# Sequence variants of a nanobody modelled against a VapC ribonuclease

## Sequences and site

The target was the ribonuclease VapC from an unclassified member of the Betaproteobacteria; the sequence shown may be a single domain of it. The binder was a nanobody, and its residues are numbered sequentially along the chain.

Target sequence: MLVDTGPLVALFHARDRHHEAAKAILQSNPAALVSTWPVITEACHFLGQAGKRALLAFIRRGGLRLEGLTVDDVPQIDELLVRYEKMDFADATLVLAAEKTGISEIFTVDRRDFETHRTRSGRRFRLLLA

Starting nanobody sequence: QVQLQESGGGLVQAGGSLRLSCAASGRTSIIYAIGWFRQAPGKEREFVAAIRWDSGSTKYVDSVKGRFTISRDNSKNTVYLEMNSLKPEDTAVYYCGASVLGIKPVSDESGYDYWGQGTQVTVSS

Modelled complex:
């Protein structure tokens, strides 16, 4: 499943209001976790140094796979930002990662973040809400 | 993502020994630490011992230091708790837990994300 900023902050910040709900999703879901570096950058903005280091160590152990971004991806990201005026860059990179991987499940803390978004082929996302 | 299976519990006389095993399966590479906790009837689950997956560093509750030893089998995804000089006060259900996030001390029960079913240890006087 793809992982948004909210769940990463919730998992790696023990006092986050979504911490226990995010852990329950992690505990009950056997699927591999996938995200993008822009999402990690956003998550690290909200984490203290201990949280950042724990997140990076988790990635190093293979707890979260990162889907890469290249210059060849820029036209597709631009299309997404044109199509969805309020979409931020990290969200666009997750939609692109969904295209590349065929993953349609997104772990998020807010249903509205991806409820209306579609892949280039028109596929809907299945949301796992913390 | 991680499954845990305890074994090795049983009935033993005071002063005796047991070895508990915690076998990990699934995505075991994501494990940060394995910990042993115990729960006596009418009590809360309490920390016993933990081992860091990567470093092998260990921690013990004071009441078991010198009597209990936690170790990891390098060839298996198995953690052992060797319990010596057992006392009636050690009677409990013993649980192993796996921490994968690494955001809390290894002695903190709330930092463990996956749990085994437990194994009973009974120490008779």
């Amino acid at each position: 499943m793809l992982v948004d900023t909210g769940p990463l902050v919730a998992l790696f910040h023990a006092r986050d209001r979504h911490h226990e709900a995010a852990k329950a999703i992690l505990q009950s879901n056997p699927a591999a976790l996938v995200s993008t570096w822009p999402v990690i950058t956003e998550a690290c903005h909200f984490l203290g140094q201990a949280g950042k280091r724990a997140l990076l160590a988790f990635i190093r152990r293979g707890g979260l796979r990162l889907e890469g971004l290249t210059v060849d991806d820029v036209p597709q990201i631009d299309e997404l930002l044109v199509r969805y005026e309020k979409m931020d860059f990290a969200d666009a990179t997750l939609v692109l990662a969904a295209e590349k991987t065929g993953i349609s499940e997104i772990f998020t803390v807010d249903r509205r973040d991806f409820e209306t978004h579609r892949t280039r082929s028109g596929r809907r996302f299945r949301l796992l809400l913390a | 993502q991680v499954q845990l299976q305890e074994s090795g519990g049983g009935l033993v006389q005071a002063g005796g020994s047991l070895r508990l095993s915690c076998a990990a399966s699934g995505r075991t590479s994501i494990i940060y630490a394995i910990g042993w906790f115990r729960q006596a009837p009418g009590k809360e689950r309490e920390f016993v011992a933990a081992i860091r997956w990567d470093s092998g560093s260990t921690k013990y509750v004071d009441s078991v230091k010198g009597r209990f030893t936690i170790s990891r089998d390098n060839s298996k995804n198995t953690v052992y708790l060797e319990m010596n000089s057992l006392k009636p006060e050690d009677t409990a259900v013993y649980y192993c837990g796996a921490s994968v996030l690494g955001i809390k001390p290894v002695s903190d029960e709330s930092g463990y994300d996956y749990w085994g079913q437990g194994t009973q240890v009974t120490v008779s006087s």

VapC proteins are the toxin components of bacterial toxin-antitoxin systems. Every structure and every binding outcome below was computed from models, not measured, so each effect stands as a prediction.

The modelled site combined helical and loop residues of the target. One part was nonpolar, with Leu11, Phe12, Leu26 and Phe58. Another was basic, with Lys23, Arg60 and Arg61. The loop residues Gly62 and Gly63 lay beside the arginines, and Ala14 and Asn29 to Leu33 completed the surface.

In the starting design, CDR1 of the binder followed the target's Arg61 to Gly63 stretch. Arg27 and Ser29 used their side chains to hydrogen-bond the target backbone at Gly62 and Arg61, while Ile30 made a backbone hydrogen bond to Arg61 and packed against Gly63. CDR3 supplied most of the rest: Val100 lay against Phe58, Leu101 against Leu11 and Phe12, and Ile103 against Phe12 and Ala14. Further along, Asp113 formed a salt bridge with Lys23, and Tyr114 bonded to the backbone of Leu26. Framework residue Gln1 reached the backbone of Asn29 and Ala31.

The starting design was the first reference. Each variant was built on the reference of the moment and compared with it.

## 1. Ile30 to Glu, Val100 to Ala, Tyr114 to Glu

This variant combined one edit in CDR1 with two in CDR3. It was predicted to lose affinity for the target by a large margin, and the reference was retained. Ile30 had packed on Gly63, Val100 on Phe58, and Tyr114 on Gln27 while bonding to the Leu26 backbone. The model could not place the edited binder with confidence, so the new contacts are unknown. Alanine offers less nonpolar surface to Phe58 than valine, which may have contributed, but the three edits cannot be separated.

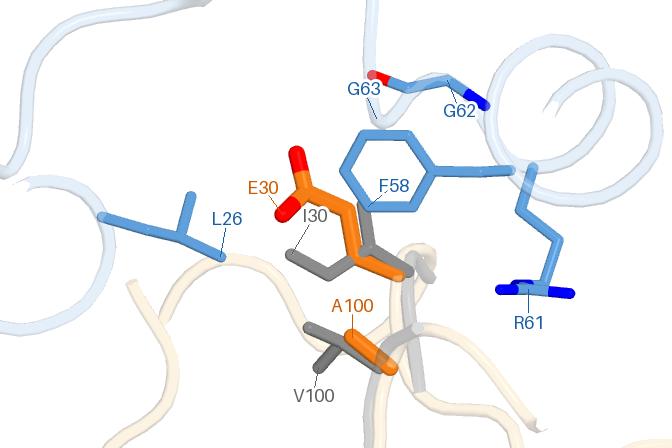
Binder edits Ile30 to Glu and Val100 to Ala laid onto the earlier design's pose, with the old side chains in gray, the new ones in orange and target residues including Phe58, Arg61 and Gly63 in blue. Dashes in these pictures mark polar contacts in a single prediction; the discussion ignores those that don't recur across predictions.

## 2. Ile103 to Pro, Ser110 to Asn

Both edits fell in CDR3. The variant's engagement with the target likely faded, with a large predicted drop, and the reference stood. Ile103 had packed on the target's Phe12 and Ala14, whereas Ser110 had contributed only a backbone hydrogen bond to Lys23. Neither new residue could be placed reliably. Proline is more rigid than isoleucine and may have disturbed the loop, though this is an inference and the pair was not split.

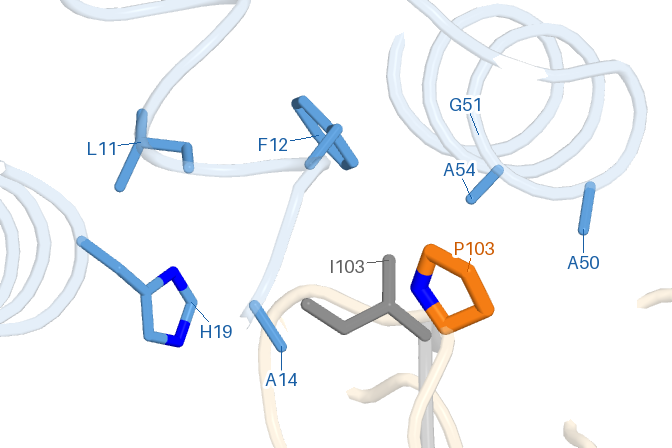
Binder edit Ile103 to Pro, shown with target residues including Leu11, Phe12 and Ala14.

## 3. Ile30 to Leu, Ile31 to Arg, Tyr32 to Phe

Three neighboring CDR1 residues were edited together. The outcome was a large predicted destabilization of the complex with the target, and the reference was kept. Before the edits, Ile30 had bonded through its backbone to Arg61 and packed on Gly63, while Ile31 and Tyr32 had made only marginal contact with Arg61. No trustworthy placement emerged afterwards. A plausible reason is that Arg31 brought a positive charge close to the target's own Arg61, but the other two edits may also have mattered.

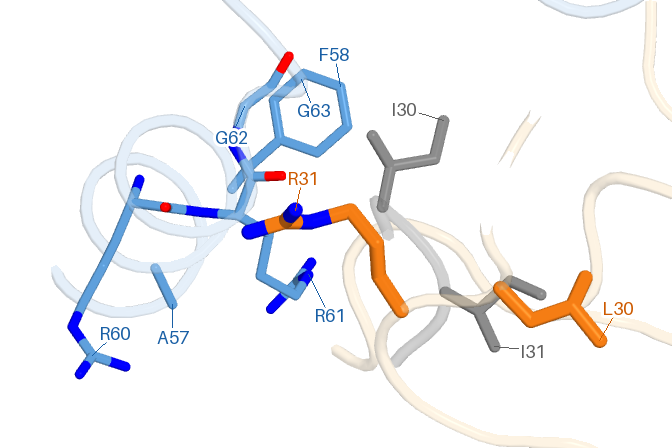
Binder edits Ile31 to Arg and Ile30 to Leu laid onto the earlier design's pose, with target residues including Arg60, Arg61 and Gly63.

## 4. Leu101 to Met, Ile103 to Lys

This pair altered two nonpolar CDR3 residues. With the variant adopted, the binder was expected to bind the target much more loosely, so the reference did not change. Leu101 had packed on the target's Leu11 and Phe12, and Ile103 on Phe12 and Ala14. The modelled position of the edited binder was too uncertain to read contacts from. Methionine remains nonpolar, so the charge of Lys103 in a largely nonpolar contact is the likelier cause, by inference only.

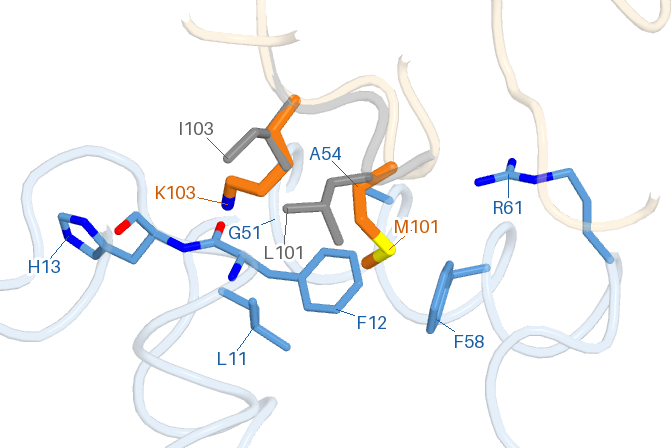
Binder edits Ile103 to Lys and Leu101 to Met laid onto the earlier design's pose, with target residues including Leu11, Phe12 and Phe58.

## 5. Arg27 to Leu, Leu101 to Glu

One edit lay in CDR1 and the other in CDR3. With both present, the binder's hold on the target was predicted to loosen greatly, and the reference remained in place. Arg27 had hydrogen-bonded through its side chain to the backbone of Gly62, and Leu101 had packed on Leu11 and Phe12. Again, the edited complex had no dependable placement. Glutamate is charged and poorly suited to those two nonpolar target residues, which may explain part of the loss; the share due to Leu27 is unresolved.

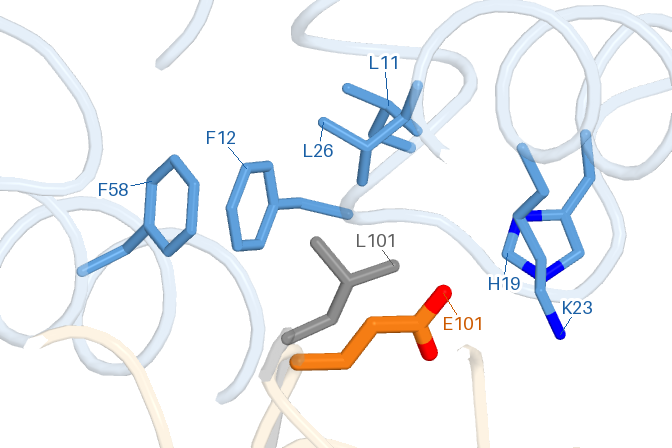
Binder edit Leu101 to Glu laid onto the earlier design's pose, with target residues including Leu11, Phe12 and Lys23.

## 6. Ile103 to Thr, Lys104 to Leu, Asp113 to Leu

All three edits were in CDR3. The variant was predicted to keep roughly the affinity of the reference, and it was not carried forward. Thr103 still packed on the target's Phe12 but no longer on Ala14, and residue 104 touched Ala14 only lightly before and after. Asp113 gave up its salt bridge with Lys23. In its place, Leu113 packed on Lys23 and Leu26 and kept the backbone hydrogen bond to Gln27. The new nonpolar packing may have offset the lost charge pair.

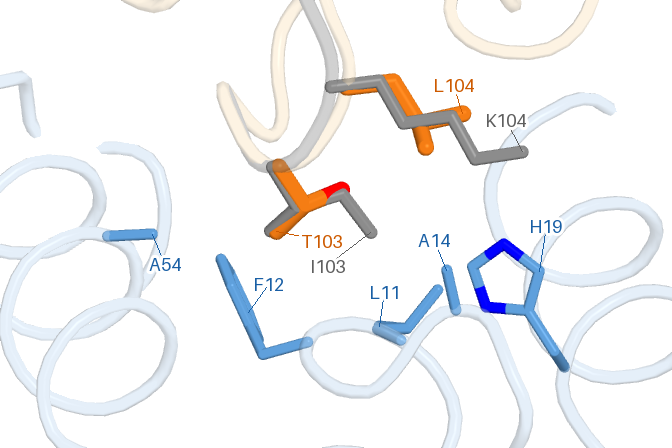
Binder edits Ile103 to Thr and Lys104 to Leu, shown with target residues including Phe12 and Ala14.

## 7. Trp53 to Arg, Asp113 to Leu

This variant paired a CDR2 edit with the leucine at CDR3 position 113. Its engagement with the target likely intensified, a plain predicted improvement, and it became the new reference, carrying Arg53 and Leu113. Residue 53 had no steady target contact as either tryptophan or arginine. Leu113 exchanged the salt bridge with Lys23 for packing on Leu26 and retained the backbone bond to Gln27. The match between two nonpolar side chains is a reasonable inference for the gain, although Arg53 was not tested alone.

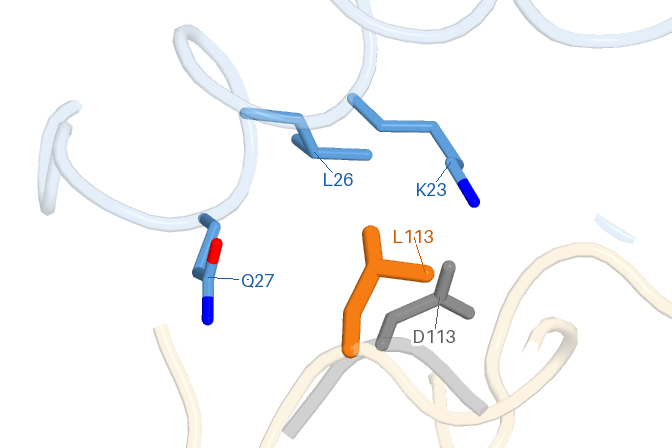
Binder edit Asp113 to Leu, shown with target residues Lys23, Leu26 and Gln27.

## 8. Ile103 to Val, Ser110 to Gly

Two CDR3 residues were made smaller. The outcome was a complex predicted to be essentially unchanged, and the reference was kept. Val103 still packed on the target's Phe12 but not on Ala14. Nearby Lys104, itself unedited, now packed on Ala14 and formed a salt bridge with Glu20. Gly110 preserved the backbone hydrogen bond to Lys23, as expected for a contact that does not use the side chain.

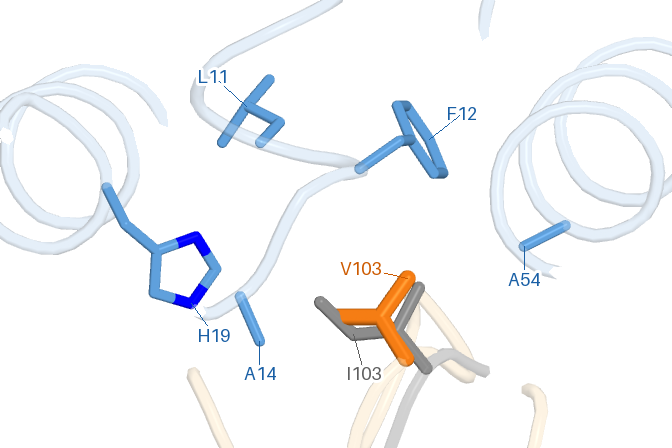
Binder edit Ile103 to Val, shown with target residues including Phe12, Ala14 and His19.

## 9. Arg53 to Trp, Lys104 to Gly

The first edit restored the original CDR2 tryptophan, and the second removed a CDR3 side chain. With the variant adopted, the binder was expected to bind the target about as before, and the reference was unchanged. Residue 53 again had no steady contact, and Gly104 lost only the light touch on Ala14. Leu113 gained packing on Gln27, while Gln1 lost its bond to the Asn29 backbone. Removing Arg53 brought no predicted penalty here, which hints that Leu113 mattered more in the preceding gain, though the glycine edit clouds that reading.

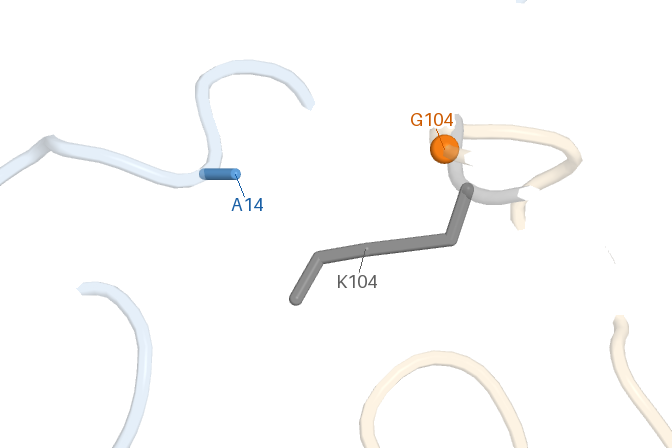
Binder edit Lys104 to Gly, shown with target residue Ala14.

## 10. Leu101 to Gln, Gly102 to Pro

These edits were adjacent in CDR3. With the pair present, the binder's hold on the target was predicted to loosen greatly, and the reference stayed. Leu101 had packed on the target's Leu11 and Phe12, while Gly102 had only grazed Ala54. No reliable placement of the edited binder was obtained. Glutamine is polar where the target is nonpolar, a likely contributor, but Pro102 may have been equally responsible.

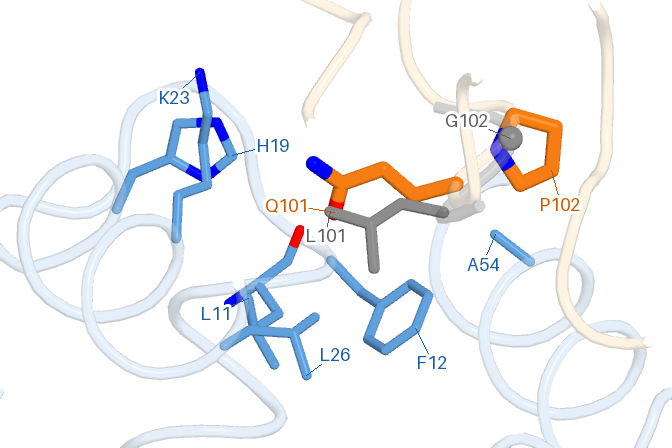
Binder edits Leu101 to Gln and Gly102 to Pro, shown with target residues including Leu11, Phe12 and Ala54.

## 11. Ser29 to Asp, Tyr114 to Ile

One edit sat in CDR1 and one near the end of CDR3. The variant was predicted to lose affinity for the target, a plain loss, and the reference was retained. Ser29 had hydrogen-bonded to the backbone of Arg61; Asp29 only skimmed that residue. Tyr114 had bonded to the Leu26 backbone and packed on Gln27, and Ile114 held no steady contact. Isoleucine has no polar side-chain group to replace the tyrosine's hydrogen bond, which probably contributed. Leu113 gained packing on Gln27, and Gln1 lost its bond to Asn29.

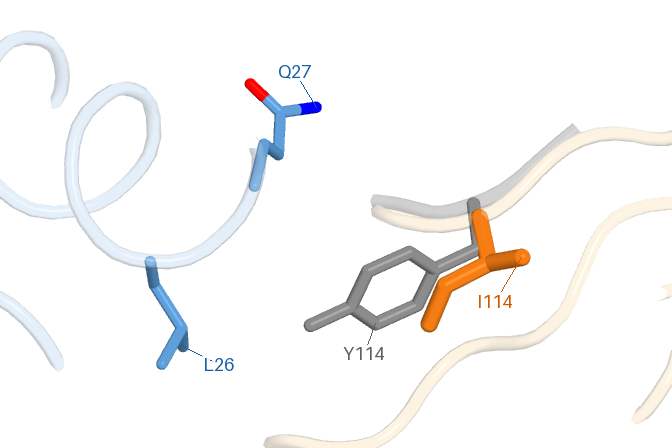
Binder edit Tyr114 to Ile, shown with target residues Leu26 and Gln27.

## 12. Asp54 to Glu, Val100 to Ile, Ser110 to Arg

This variant joined a CDR2 edit to two in CDR3. Its engagement with the target likely remained steady, and the reference was not replaced. Asp54 had made no steady contact, whereas the longer Glu54 formed a salt bridge with the target's Arg60. Ile100 kept both the packing on Phe58 and the backbone bond to Arg61, and Arg110 kept the backbone bond to Lys23. The contacts do not show why the added salt bridge brought no predicted gain. One possibility is that Arg110 placed a positive charge near Lys23.

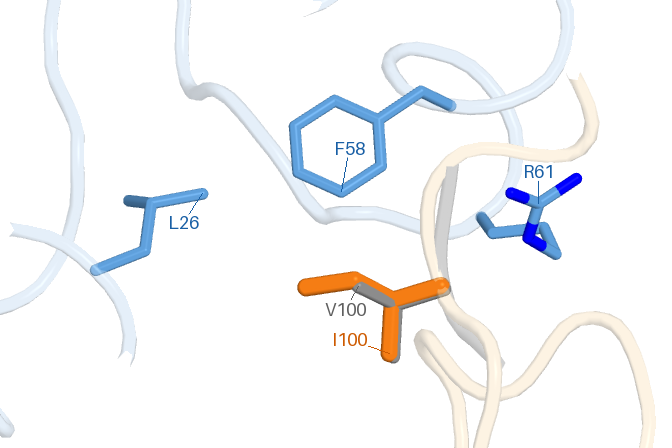
Binder edit Val100 to Ile, shown with target residues Leu26, Phe58 and Arg61.

## 13. Gly102 to Tyr, Lys104 to Arg

Both edits enlarged CDR3 side chains. The outcome was a large predicted destabilization of the complex, and the reference held its place. Residue 102 still brushed Ala54 and residue 104 still brushed Ala14, but the unedited Val100 lost its packing on Phe58. Gln1 gained packing on Leu26. These modest changes do not fully account for so large a loss. The bulk of Tyr102 may have displaced its neighbors, an inference the pair cannot confirm.

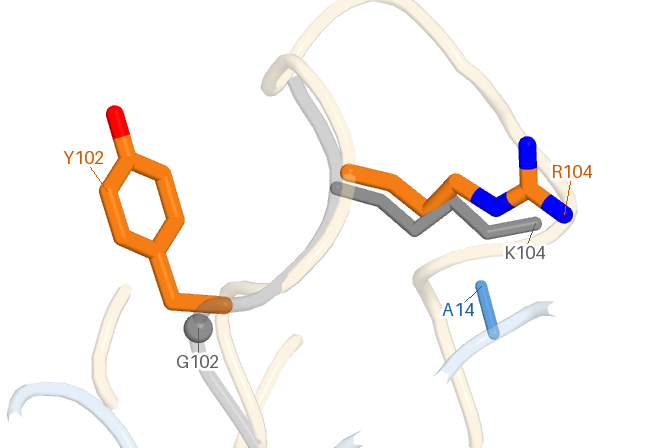
Binder edits Lys104 to Arg and Gly102 to Tyr, shown with target residue Ala14.

## 14. Arg52 to Glu, Asp54 to Glu, Val100 to Ile

Two CDR2 residues became glutamate, alongside the CDR3 isoleucine. With the variant adopted, the binder was expected to bind the target more tightly, a plain improvement, and all three edits passed into the new reference. Glu54 formed a salt bridge with Arg60 and packed on Arg61, while Ile100 preserved its predecessor's contacts with Phe58 and Arg61. Residue 52 had no steady contact before or after. Replacing positive with negative charge near a basic part of the target may have helped, but the separate contributions were not resolved.

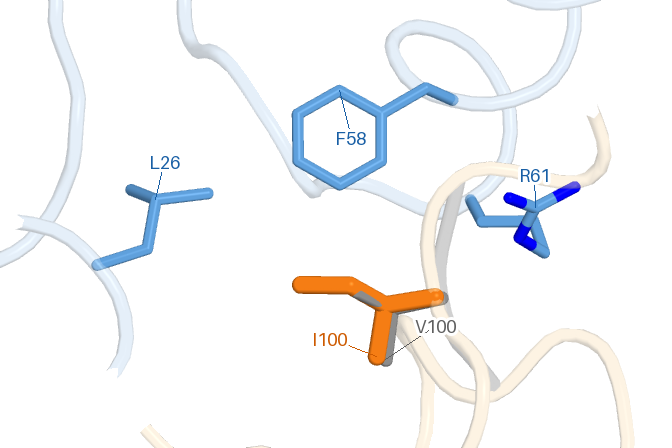
Binder edit Val100 to Ile in the variant with Glu52 and Glu54, shown with target residues Leu26, Phe58 and Arg61.

## 15. Ser99 to Asp, Ile103 to Val

Both edits were in CDR3. With them present, the binder's hold on the target was predicted to tighten, again plainly, and the variant became the reference. Val103 packed on Phe12 without reaching Ala14. Lys104 packed on Ala14 and paired with Glu20, and Gln1 packed on Pro30. Against this, Tyr32 lost packing on Arg61 and Leu101 lost its contact with Leu11. Asp99 had no steady contact, and Val103 had earlier brought similar Lys104 contacts without a predicted gain, so the contacts leave the improvement only partly explained.

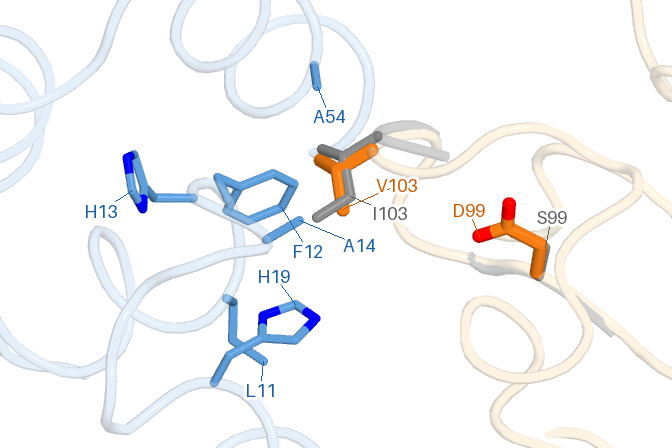
Binder edits Ile103 to Val and Ser99 to Asp, shown with target residues including Phe12, Ala14 and His19.

## Final design

The last reference was the best design overall, and it was predicted to bind far better than the starting nanobody. It carried Glu52, Arg53, Glu54, Asp99, Ile100, Val103 and Leu113.

Final nanobody sequence: QVQLQESGGGLVQAGGSLRLSCAASGRTSIIYAIGWFRQAPGKEREFVAAIERESGSTKYVDSVKGRFTISRDNSKNTVYLEMNSLKPEDTAVYYCGADILGVKPVSDESGYLYWGQGTQVTVSS

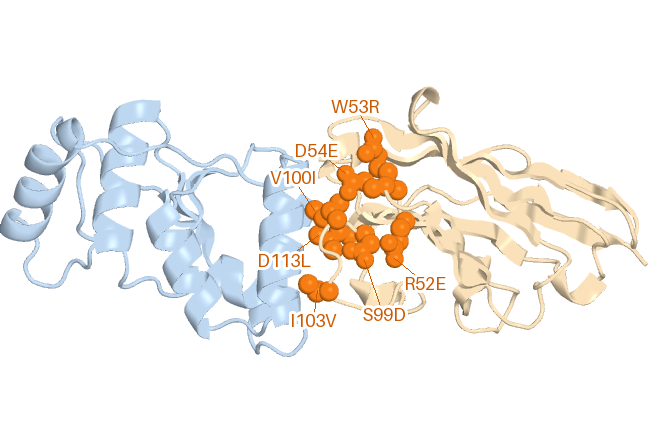
The whole final complex, with the target in pale blue, the binder in pale orange and the side chains that differ from the start as orange spheres.

## What this target wants from a binder

The predictions favor a nonpolar CDR3 surface against the target's Phe12, Leu26 and Phe58. At binder position 101, leucine was the only residue in any variant that held up; methionine, glutamine and glutamate each appeared in large predicted losses, always beside another edit. Position 103 was more forgiving. Valine and threonine were tolerated, whereas proline and lysine accompanied failures. Isoleucine or valine suited position 100 beside Phe58, and leucine suited position 113 beside Leu26.

Polar contacts appeared to matter at the edges. Tyr114 is best kept for its bond to the Leu26 backbone, since both of its replacements came with predicted losses. Arg27, Ser29 and Ile30 are worth keeping along Arg61 to Gly63, though no edit there was tested alone. Position 110 bonded through its backbone, and glycine or arginine could stand there without a predicted penalty.

Near Arg60, the predictions favor a negative side chain long enough to reach, as Glu54 did, although that salt bridge did not guarantee a gain. Lys104 could pair with Glu20, but it also lay close to the like-charged Lys23, and leucine or glycine there cost little. The main things to avoid are charged or polar side chains against Leu11 and Phe12, added positive charge beside Arg61, and replacement of Gly102, with the caution that most of these warnings come from edits made in combination.